Side-chain replacements in a minibinder against a DUF2493 protein

The surface covered by the binder combined an exposed β-strand edge, a neighboring helix and the loops around them. It belonged to the DUF2493 domain-containing protein of Gordtnkvirus gordtnk2, and the binder was a miniprotein of 84 residues. All structures were computed, and every statement about binding was a prediction drawn from the modeled interface rather than a measurement.

Target sequence: MALKHKILVTGSRYWDDYQMVQDLICDVLSDFEWYSKECELIHGGAPGADEMAARFCSGYFDMTVTEFPADWGKHGKSAGPKRNQQMVDYGADICLAFIMPNSKGTMDCLKRAAVAGIQVIAVGKNHDGPCGIGDCKCLSKKTSQKSQ

Starting binder sequence: MTLEELRKEILKDLKELVRERKDGGKGEFKFGDVTIFFMIEKNNVFIVYERNGHIIYVKIPIRKQDFDFLEEFLEFFFEIMAEI

In silico complex, binder last:
Amino acid sequence: MALKHKILVTGSRYWDDYQMVQDLICDVLSDFEWYSKECELIHGGAPGADEMAARFCSGYFDMTVTEFPADWGKHGKSAGPKRNQQMVDYGADICLAFIMPNSKGTMDCLKRAAVAGIQVIAVGKNHDGPCGIGDCKCLSKKTSQKSQ
Amino acid sequence: MTLEELRKEILKDLKELVRERKDGGKGEFKFGDVTIFFMIEKNNVFIVYERNGHIIYVKIPIRKQDFDFLEEFLEFFFEIMAEI
Repeated sequence: MALKHKILVTGSRYWDDYQMVQDLICDVLSDFEWYSKECELIHGGAPGADEMAARFCSGYFDMTVTEFPADWGKHGKSAGPKRNQQMVDYGADICLAFIMPNSKGTMDCLKRAAVAGIQVIAVGKNHDGPCGIGDCKCLSKKTSQKSQ
Repeated sequence: MTLEELRKEILKDLKELVRERKDGGKGEFKFGDVTIFFMIEKNNVFIVYERNGHIIYVKIPIRKQDFDFLEEFLEFFFEIMAEI
């Protein structure tokens, strides 16, 4: 079956709400009236949102899933941005972003997609728990975290 | 008005709306062929950037200490405006 629609997913490696990922993907398919077997999911292979989207799309929908891994060994710190540009150059009809505070890798991918004219739907959530209590990372935004 | 001045003005207005927590509060800013619309609904900010049919839709939760999230998206919008 010919692939007609490309869905680019990017998001936080700390994303932990599987239901939000499922719901957004289903809403896109329903709102655009896209048939899942004519769709291709494109993602960067990161933990969190990427992994959740890939598992859902391949498992539930039997959708074609295409991974663009970053080569950290070859490119070091520039591997994430290079991989993000590769995904955007591959092309997408829509970009779905799952964003948590201080997720620079996700925002990098969004910017590249937006500059390329790709439609974007971004949904955000805070870390688990109230800000400033327990393992919440909202107060650690000055501490760099690798994302994607 | 410069892009940086527009950014500060939008951020000031958004912060004021979030502090007042007015459900249904909204605003609209136009800069050339770009429109940025925002609305407060329940505990979320909805932001829509539109330029010649290109749409970027954002939904993020609100907390008093979440202005960094709003600032992050405003910076993102202004970066793409500068690229175009």

In the starting model, the binder's fourth strand lay along the target's strand edge, with Ile55, Tyr57 and Lys59 making backbone hydrogen bonds to target Val120, Ala122 and Gly124. The binder's second helix laid Phe69, Phe73 and Phe76 across a largely nonpolar patch that included target Ile99, Met107 and Leu110. Each mutant was made from, and compared with, the best design so far, called the reference.

With Ile55→Val/Lys59→His/Lys64→Glu adopted, the target was predicted to be held far more weakly. His59 kept the backbone bonds of the lysine and reached target Leu139, but the binder shifted and Val55 lost the bonds to target Gln119 and Val120. Position 64 had no lasting contact in either form. One end of the strand pairing seemed to have frayed, although no single replacement could be blamed.

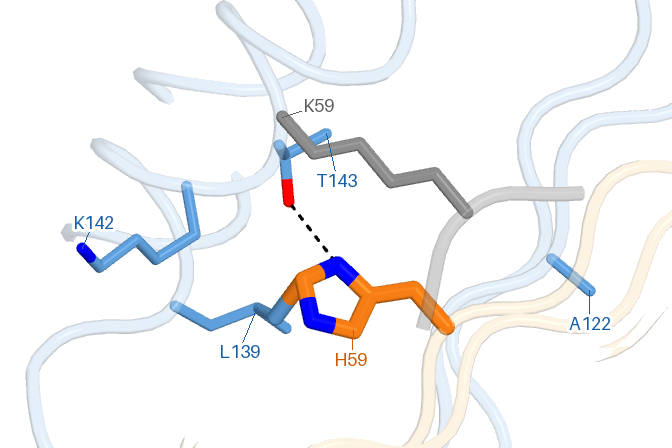
Lys59→His is shown near target Ala122 and Leu139, with the old side chain gray, the new one orange and target residues blue. Dashes in these pictures mark polar contacts in a single prediction; the text follows the consensus of the predictions, so the two can differ.

When the binder underwent Leu14→Ile/Ile55→Val/Tyr57→Lys, its complex was expected to form less readily. Position 14 lay outside the interface, and Lys57 preserved the pairing with target Val120 and Ala122. The binder again moved, and Val55 only grazed target Gln119 and Val120, a loss that new packing between binder Phe77 and target Leu110 apparently did not offset.

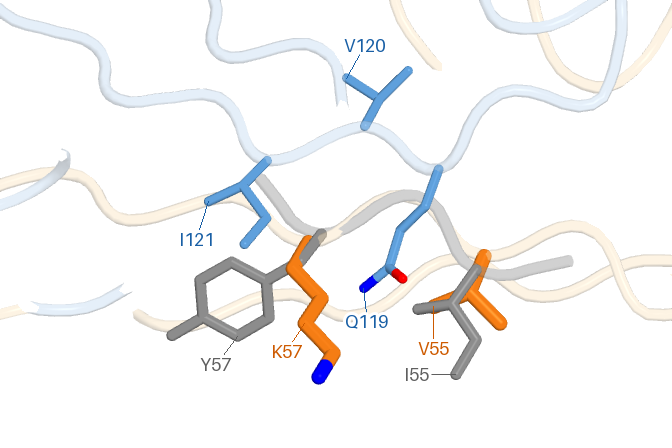
Tyr57→Lys and Ile55→Val are shown beside target Gln119, Val120 and Ile121.

After Gly53→Leu/Phe76→Trp/Glu83→Tyr, predicted binding deteriorated sharply. Leu53 lacked the glycine's backbone bond to target Gln119. Trp76 kept target Met107 and Leu110 but gave up Lys111 and Ala114, while Tyr83 touched Lys111 as well as Val115. The loop may have needed glycine's flexibility, or the larger indole ring may have fitted poorly against the target helix.

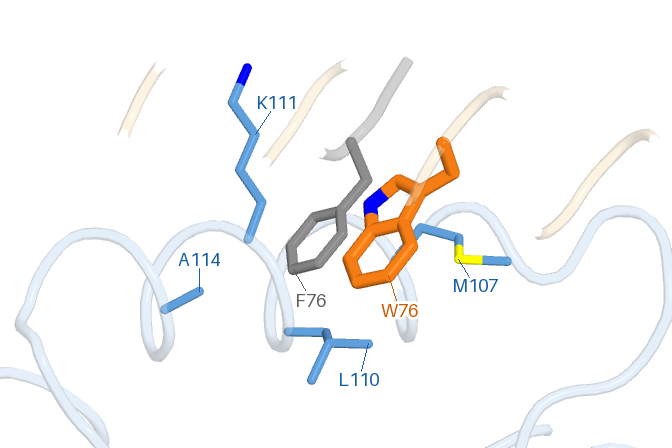
Phe76→Trp is shown with target Met107, Leu110, Lys111 and Ala114.

Calculations indicated that Ile55→Val/Lys64→Glu/Phe76→Asn disfavored complex formation. Where phenylalanine had spread across the target helix, the small, polar Asn76 scarcely reached Met107, presumably leaving nonpolar surface uncovered. Val55 again lost its hydrogen bonds to the target, and Glu64 made no lasting contact.

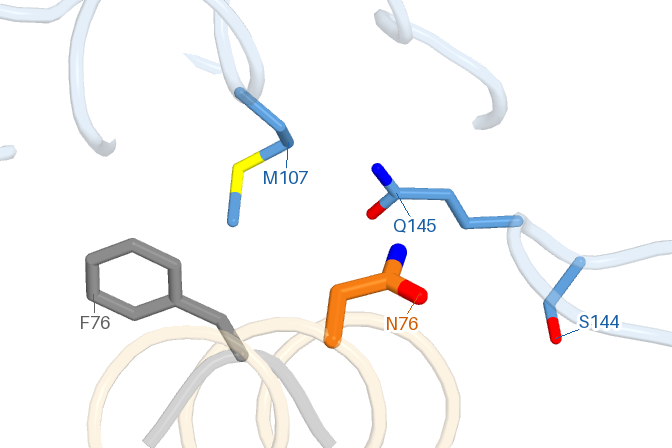
Phe76→Asn is shown near target Met107, with the old binder laid onto the new pose.

With Lys59→His/Glu72→Asp/Phe73→Val in place, the modeled hold on the target was weaker. His59 maintained the strand pairing, but both shortened helix residues withdrew from the target and the binder shifted. Glu72 had rested on target Met107, and Phe73 on Ile99, Met107 and Ala122, a span probably beyond the reach of valine.

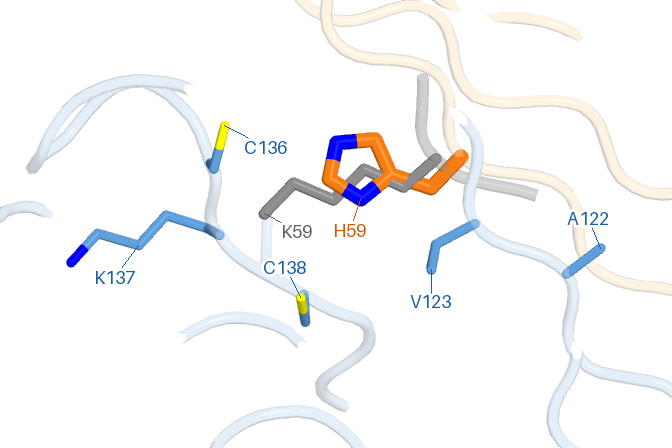
Lys59→His is shown near target Ala122 and Val123, with the old binder laid onto the new pose.

Once the binder underwent Ile60→Asp/Phe76→Leu/Glu79→Asp, the complex was predicted to form far less readily. No reliable arrangement of the two proteins emerged, so the new contacts were unknown. In the reference, Phe76 had covered the target helix and Glu79 had formed a salt bridge with target Lys111. Shortening them could have weakened both interactions, while a charge at position 60 might have disturbed the binder's strand.

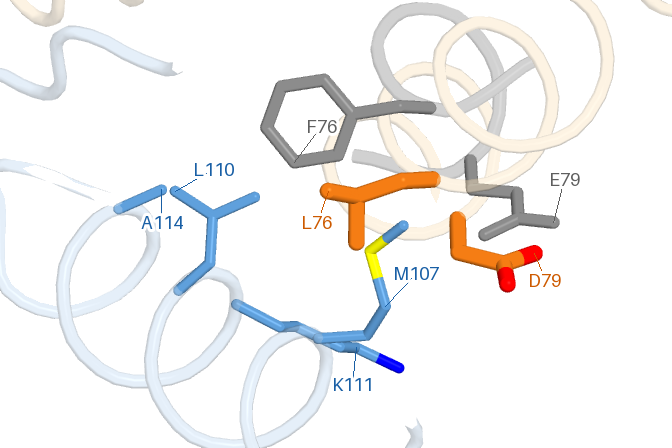
Phe76→Leu and Glu79→Asp are shown with target Met107, Leu110, Lys111 and Ala114.

Computed binding after Lys59→Gln/Arg63→Glu/Phe69→Tyr deteriorated greatly. Gln59 kept the backbone bonds, but Glu63 largely lost the arginine's contact with target Asn126. Tyr69 hydrogen-bonded to the backbone of target Ile99 and stayed on Met100 and Pro101, yet no longer lay against Gly124. The new bond may not have repaid the cost of placing a hydroxyl in a mostly nonpolar site.

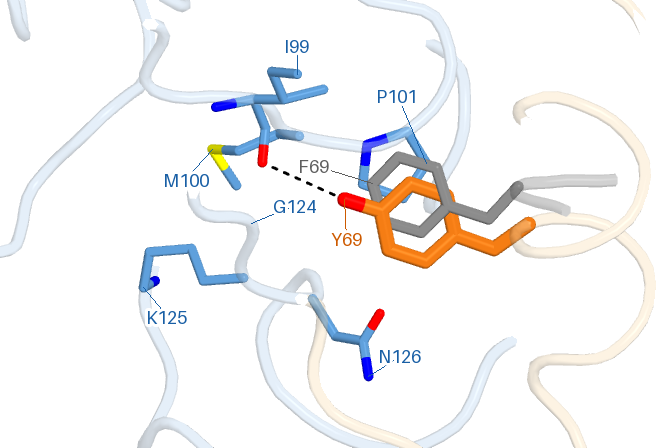
Phe69→Tyr is shown among target Ile99, Met100, Pro101 and Gly124.

Calculations indicated that Leu6→Ala/Tyr57→Lys/Ile60→Leu favored complex formation, and this mutant became the reference. The replaced residues explained little: Ala6 lay off the interface, Lys57 kept the tyrosine's backbone bonds, and Leu60 only brushed target Ile99 and Gly124. Elsewhere, binder Val58, Gln65 and Ile84 gained contacts with target Ala122, Asn126 and Val115, respectively. Hydrogen bonds from binder Gly53 and His54 disappeared, as they had in several weaker mutants, which suggested that they were dispensable.

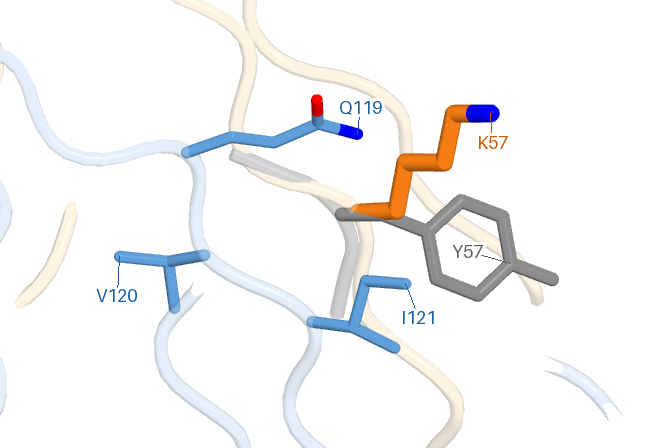
Tyr57→Lys is shown beside target Gln119, Val120 and Ile121.

With Ile56→Lys/Asp66→Thr/Phe76→Tyr adopted, the target was expected to be held much more weakly, and the binder could not be placed with confidence. Ile56 had rested on target Val120, Asp66 had hydrogen-bonded to Asn126, and Phe76 had covered Met107, Leu110 and Lys111. A charged lysine facing a valine was a plausible liability, though the other replacements could also have contributed.

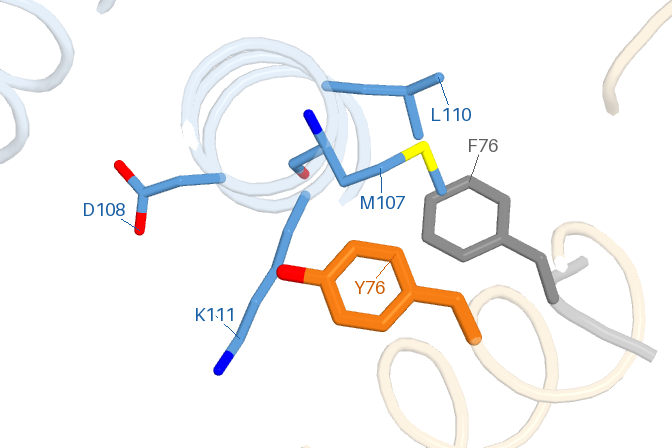
Phe76→Tyr is shown with target Met107, Asp108, Leu110 and Lys111.

When the binder underwent Asp13→Glu/Gln65→Lys/Glu83→Leu, its complex was predicted to form more readily, and all three replacements were carried forward. Leu83 traded a salt bridge with target Lys111 for packing against Lys111 and Val115. Exposed salt bridges often contribute little, and leucine probably suited the valine and the lysine's hydrocarbon stem. Lys65 retained the backbone bond to target Asn126, Glu13 stayed off the interface, and binder His54 regained contacts with target Ala114 and Ile118.

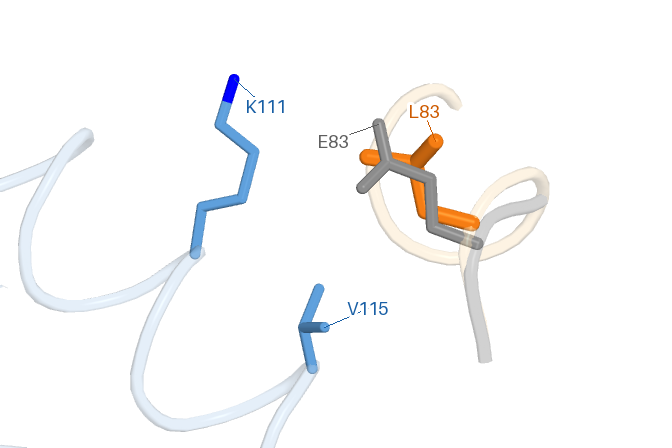
Glu83→Leu is shown beside target Lys111 and Val115.

Following His54→Phe/Phe69→Tyr/Ile80→Ala, modeled binding deteriorated severely. Phe54 could not make the histidine's hydrogen bond to the backbone of target Ile118. The binder shifted, and Tyr69 left target Ile99, Met100 and Pro101, bonding instead to the backbone of Lys125. Ala80 still met the target helix, but binder Pro61 and Lys65 lost contacts. The hydroxyl at position 69 may again have drawn the ring out of its nonpolar seat.

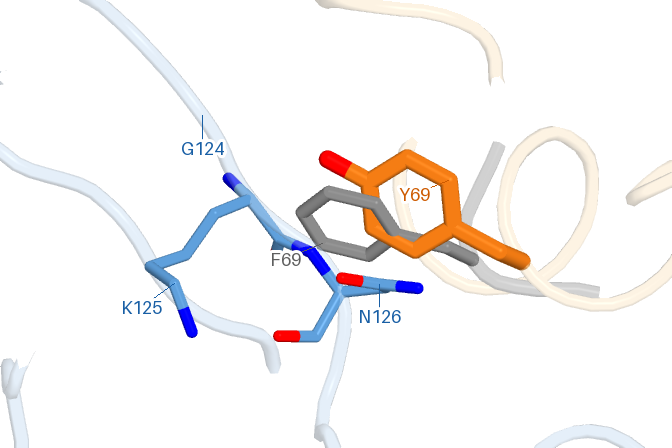
Phe69→Tyr is shown near target Gly124, Lys125 and Asn126, with the old binder laid onto the new pose.

Calculations indicated that Ile55→Val/Lys59→His/Phe76→Gln was roughly neutral toward complex formation, so the reference was retained. Here Val55 stayed paired with target Val120 and bonded to Gln119, showing that valine did not inevitably loosen the strand. Gln76 kept only Met107 of its target partners. New packing of His59 on target Val123, and of binder Ile84 on target Ala114, may have compensated.

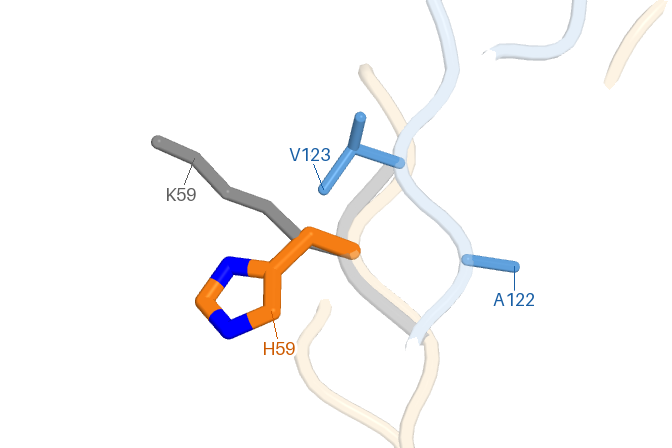
Lys59→His is shown beside target Ala122 and Val123.

With His54→Trp/Leu60→Asn/Phe69→Gln introduced, the predicted hold on the target was far weaker, and no dependable model of the complex was obtained. Phe69 had bridged the target segments around Pro101 and Gly124, and His54 had bonded to the backbone of target Ile118. Losing these contacts was a possible cause. Leu60 had hardly met the target, so any harm from asparagine more likely arose within the binder.

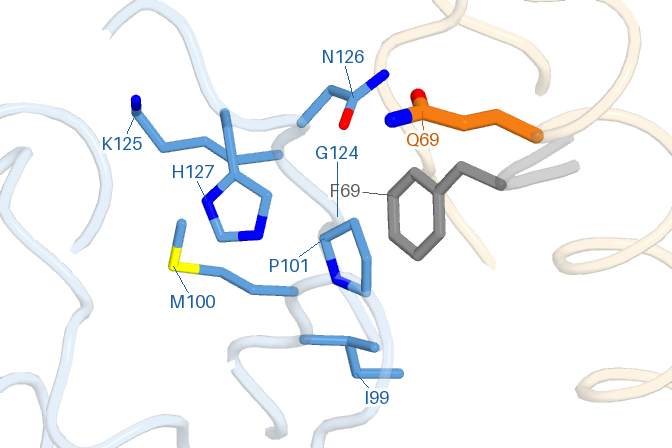
Phe69→Gln is shown among target Ile99, Pro101, Gly124 and Lys125, with the mutant laid onto the reference pose.

After the binder underwent Ile10→Leu/Phe37→Arg/Tyr49→Phe, the complex was expected to form more readily, and this mutant became the reference. None of these positions consistently touched the target before or after. Binder Phe73 nevertheless gained target Met100 and Pro101, and Phe77 gained Ile99, while His54 lost its earlier contacts. The benefit was presumably indirect, perhaps an adjustment of the fold that seated the second helix better.

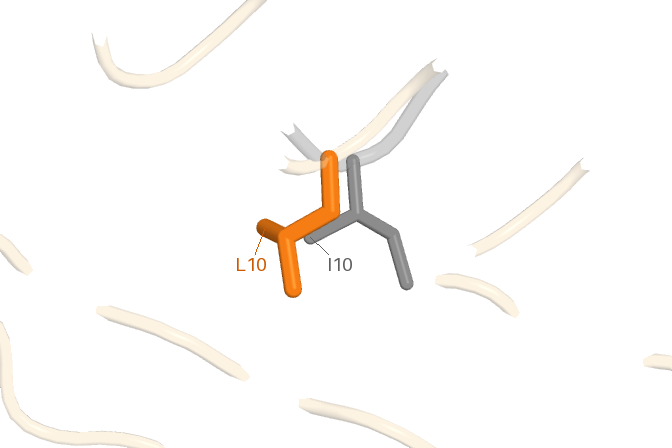
Ile10→Leu is shown, with no target residue close enough to be drawn.

Predicted binding after Ile56→Lys/Asp66→Pro/Phe73→Leu deteriorated steeply, and the binder's placement was too uncertain to assign contacts. Lysine again replaced the nonpolar partner of target Val120. Proline removed the side chain that had bonded to target Asn126, and leucine replaced a ring that had covered Ile99, Met100, Pro101 and Met107. Any of these changes could have been costly.

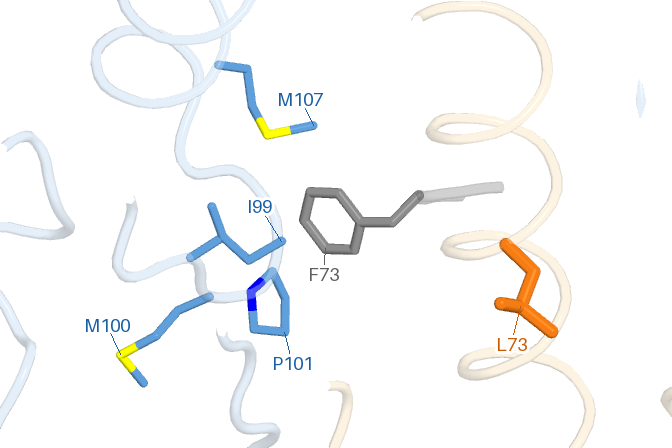
Phe73→Leu is shown with target Ile99, Met100, Pro101 and Met107, with the mutant laid onto the reference pose.

Calculations indicated that Lys59→Trp/Leu60→Phe/Pro61→Ser disfavored complex formation. Trp59 exchanged target Val123 for Cys136 and Leu139, and Phe60 settled on Gly124. Ser61, which had the backbone NH that proline lacks, bonded to target Gly124, Asn126, His127 and Cys131. However, the binder shifted, and its Phe69, Glu72 and Phe73 each lost contacts. The gains along the strand apparently came at the expense of the helix.

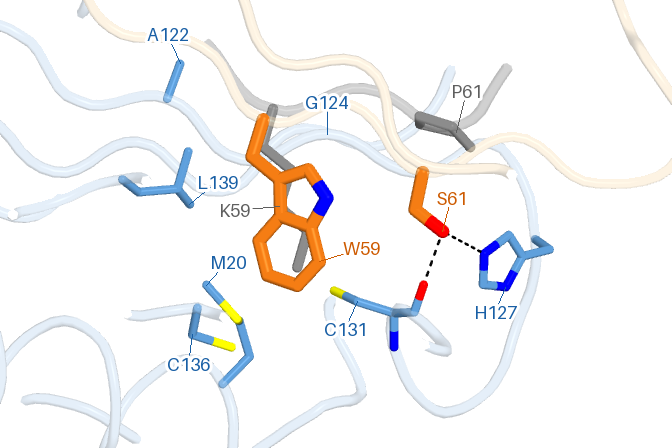
Lys59→Trp and Pro61→Ser are shown near target Gly124, His127, Cys131, Cys136 and Leu139, with the old binder laid onto the new pose.

With Lys65→Glu/Glu72→Asp/Phe77→Ile adopted, the target was predicted to be held about as tightly, and the reference stood. Position 65 exchanged a salt bridge with target Asp128 for a backbone bond to Asn126, and Asp72 lost the bond to Asn102. Ile77 only skimmed target Leu110, whereas phenylalanine had packed against Ile99, Leu110 and Ala122. Binder Lys57 and Phe69 gained target Ile121 and Ile99, but the contacts did not fully explain this tolerance.

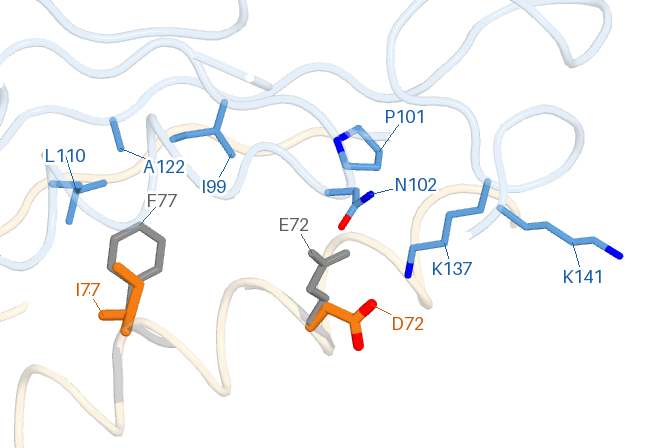
Phe77→Ile and Glu72→Asp are shown with target Ile99, Asn102, Leu110 and Ala122.

When the binder underwent Leu60→Pro/Arg63→Phe/Leu83→Lys, its complex was computed to form far less readily. Phe63 lost the arginine's salt bridge with target Asp128, and Lys83 left Val115 and brought a positive charge close to Lys111. Pro60, like leucine, made little contact, but may have strained the pairing strand.

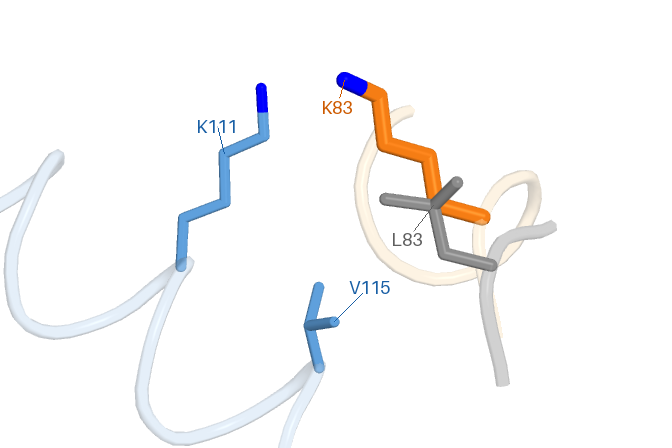
Leu83→Lys is shown beside target Lys111 and Val115.

The best design overall therefore carried Leu6→Ala/Ile10→Leu/Asp13→Glu/Phe37→Arg/Tyr49→Phe/Tyr57→Lys/Ile60→Leu/Gln65→Lys/Glu83→Leu. Its predicted binding was far better than that of the starting binder, and its interface was modeled with confidence.

Final binder sequence: MTLEEARKELLKELKELVRERKDGGKGEFKFGDVTIRFMIEKNNVFIVFERNGHIIKVKLPIRKKDFDFLEEFLEFFFEIMALI

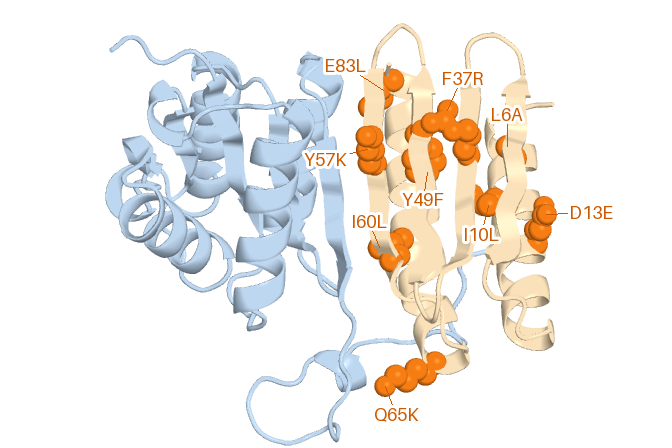
The whole final complex is shown with the target pale blue, the binder pale orange and side chains that differ from the start as orange spheres.

Because replacements came in groups, the preferences of single positions remained inferences. The predictions favored a binder strand paired through positions 55, 57 and 59 with target Val120, Ala122 and Gly124. These backbone bonds tolerated different side chains, whereas positions 56 and 60 fared best with aliphatic ones. On the binder helix, the predictions favored phenylalanine at 69 and 73 over the target patch around Met100 and Pro101, and leucine at 83 against Lys111 and Val115. Binder Phe76, Phe77 and Ile80 extended this nonpolar face, although Gln76 and Ile77 each appeared in a neutral mutant. Arginine at 63 complemented target Asp128, while the charge at 65 seemed less important.

The predictions disfavored mutants with lysine at 56 or 83, a polar residue or proline at 60, tyrosine or glutamine at 69, or a smaller side chain at 73. They favored designs that kept the strand and the helix seated together, even when the replacements lay away from the target.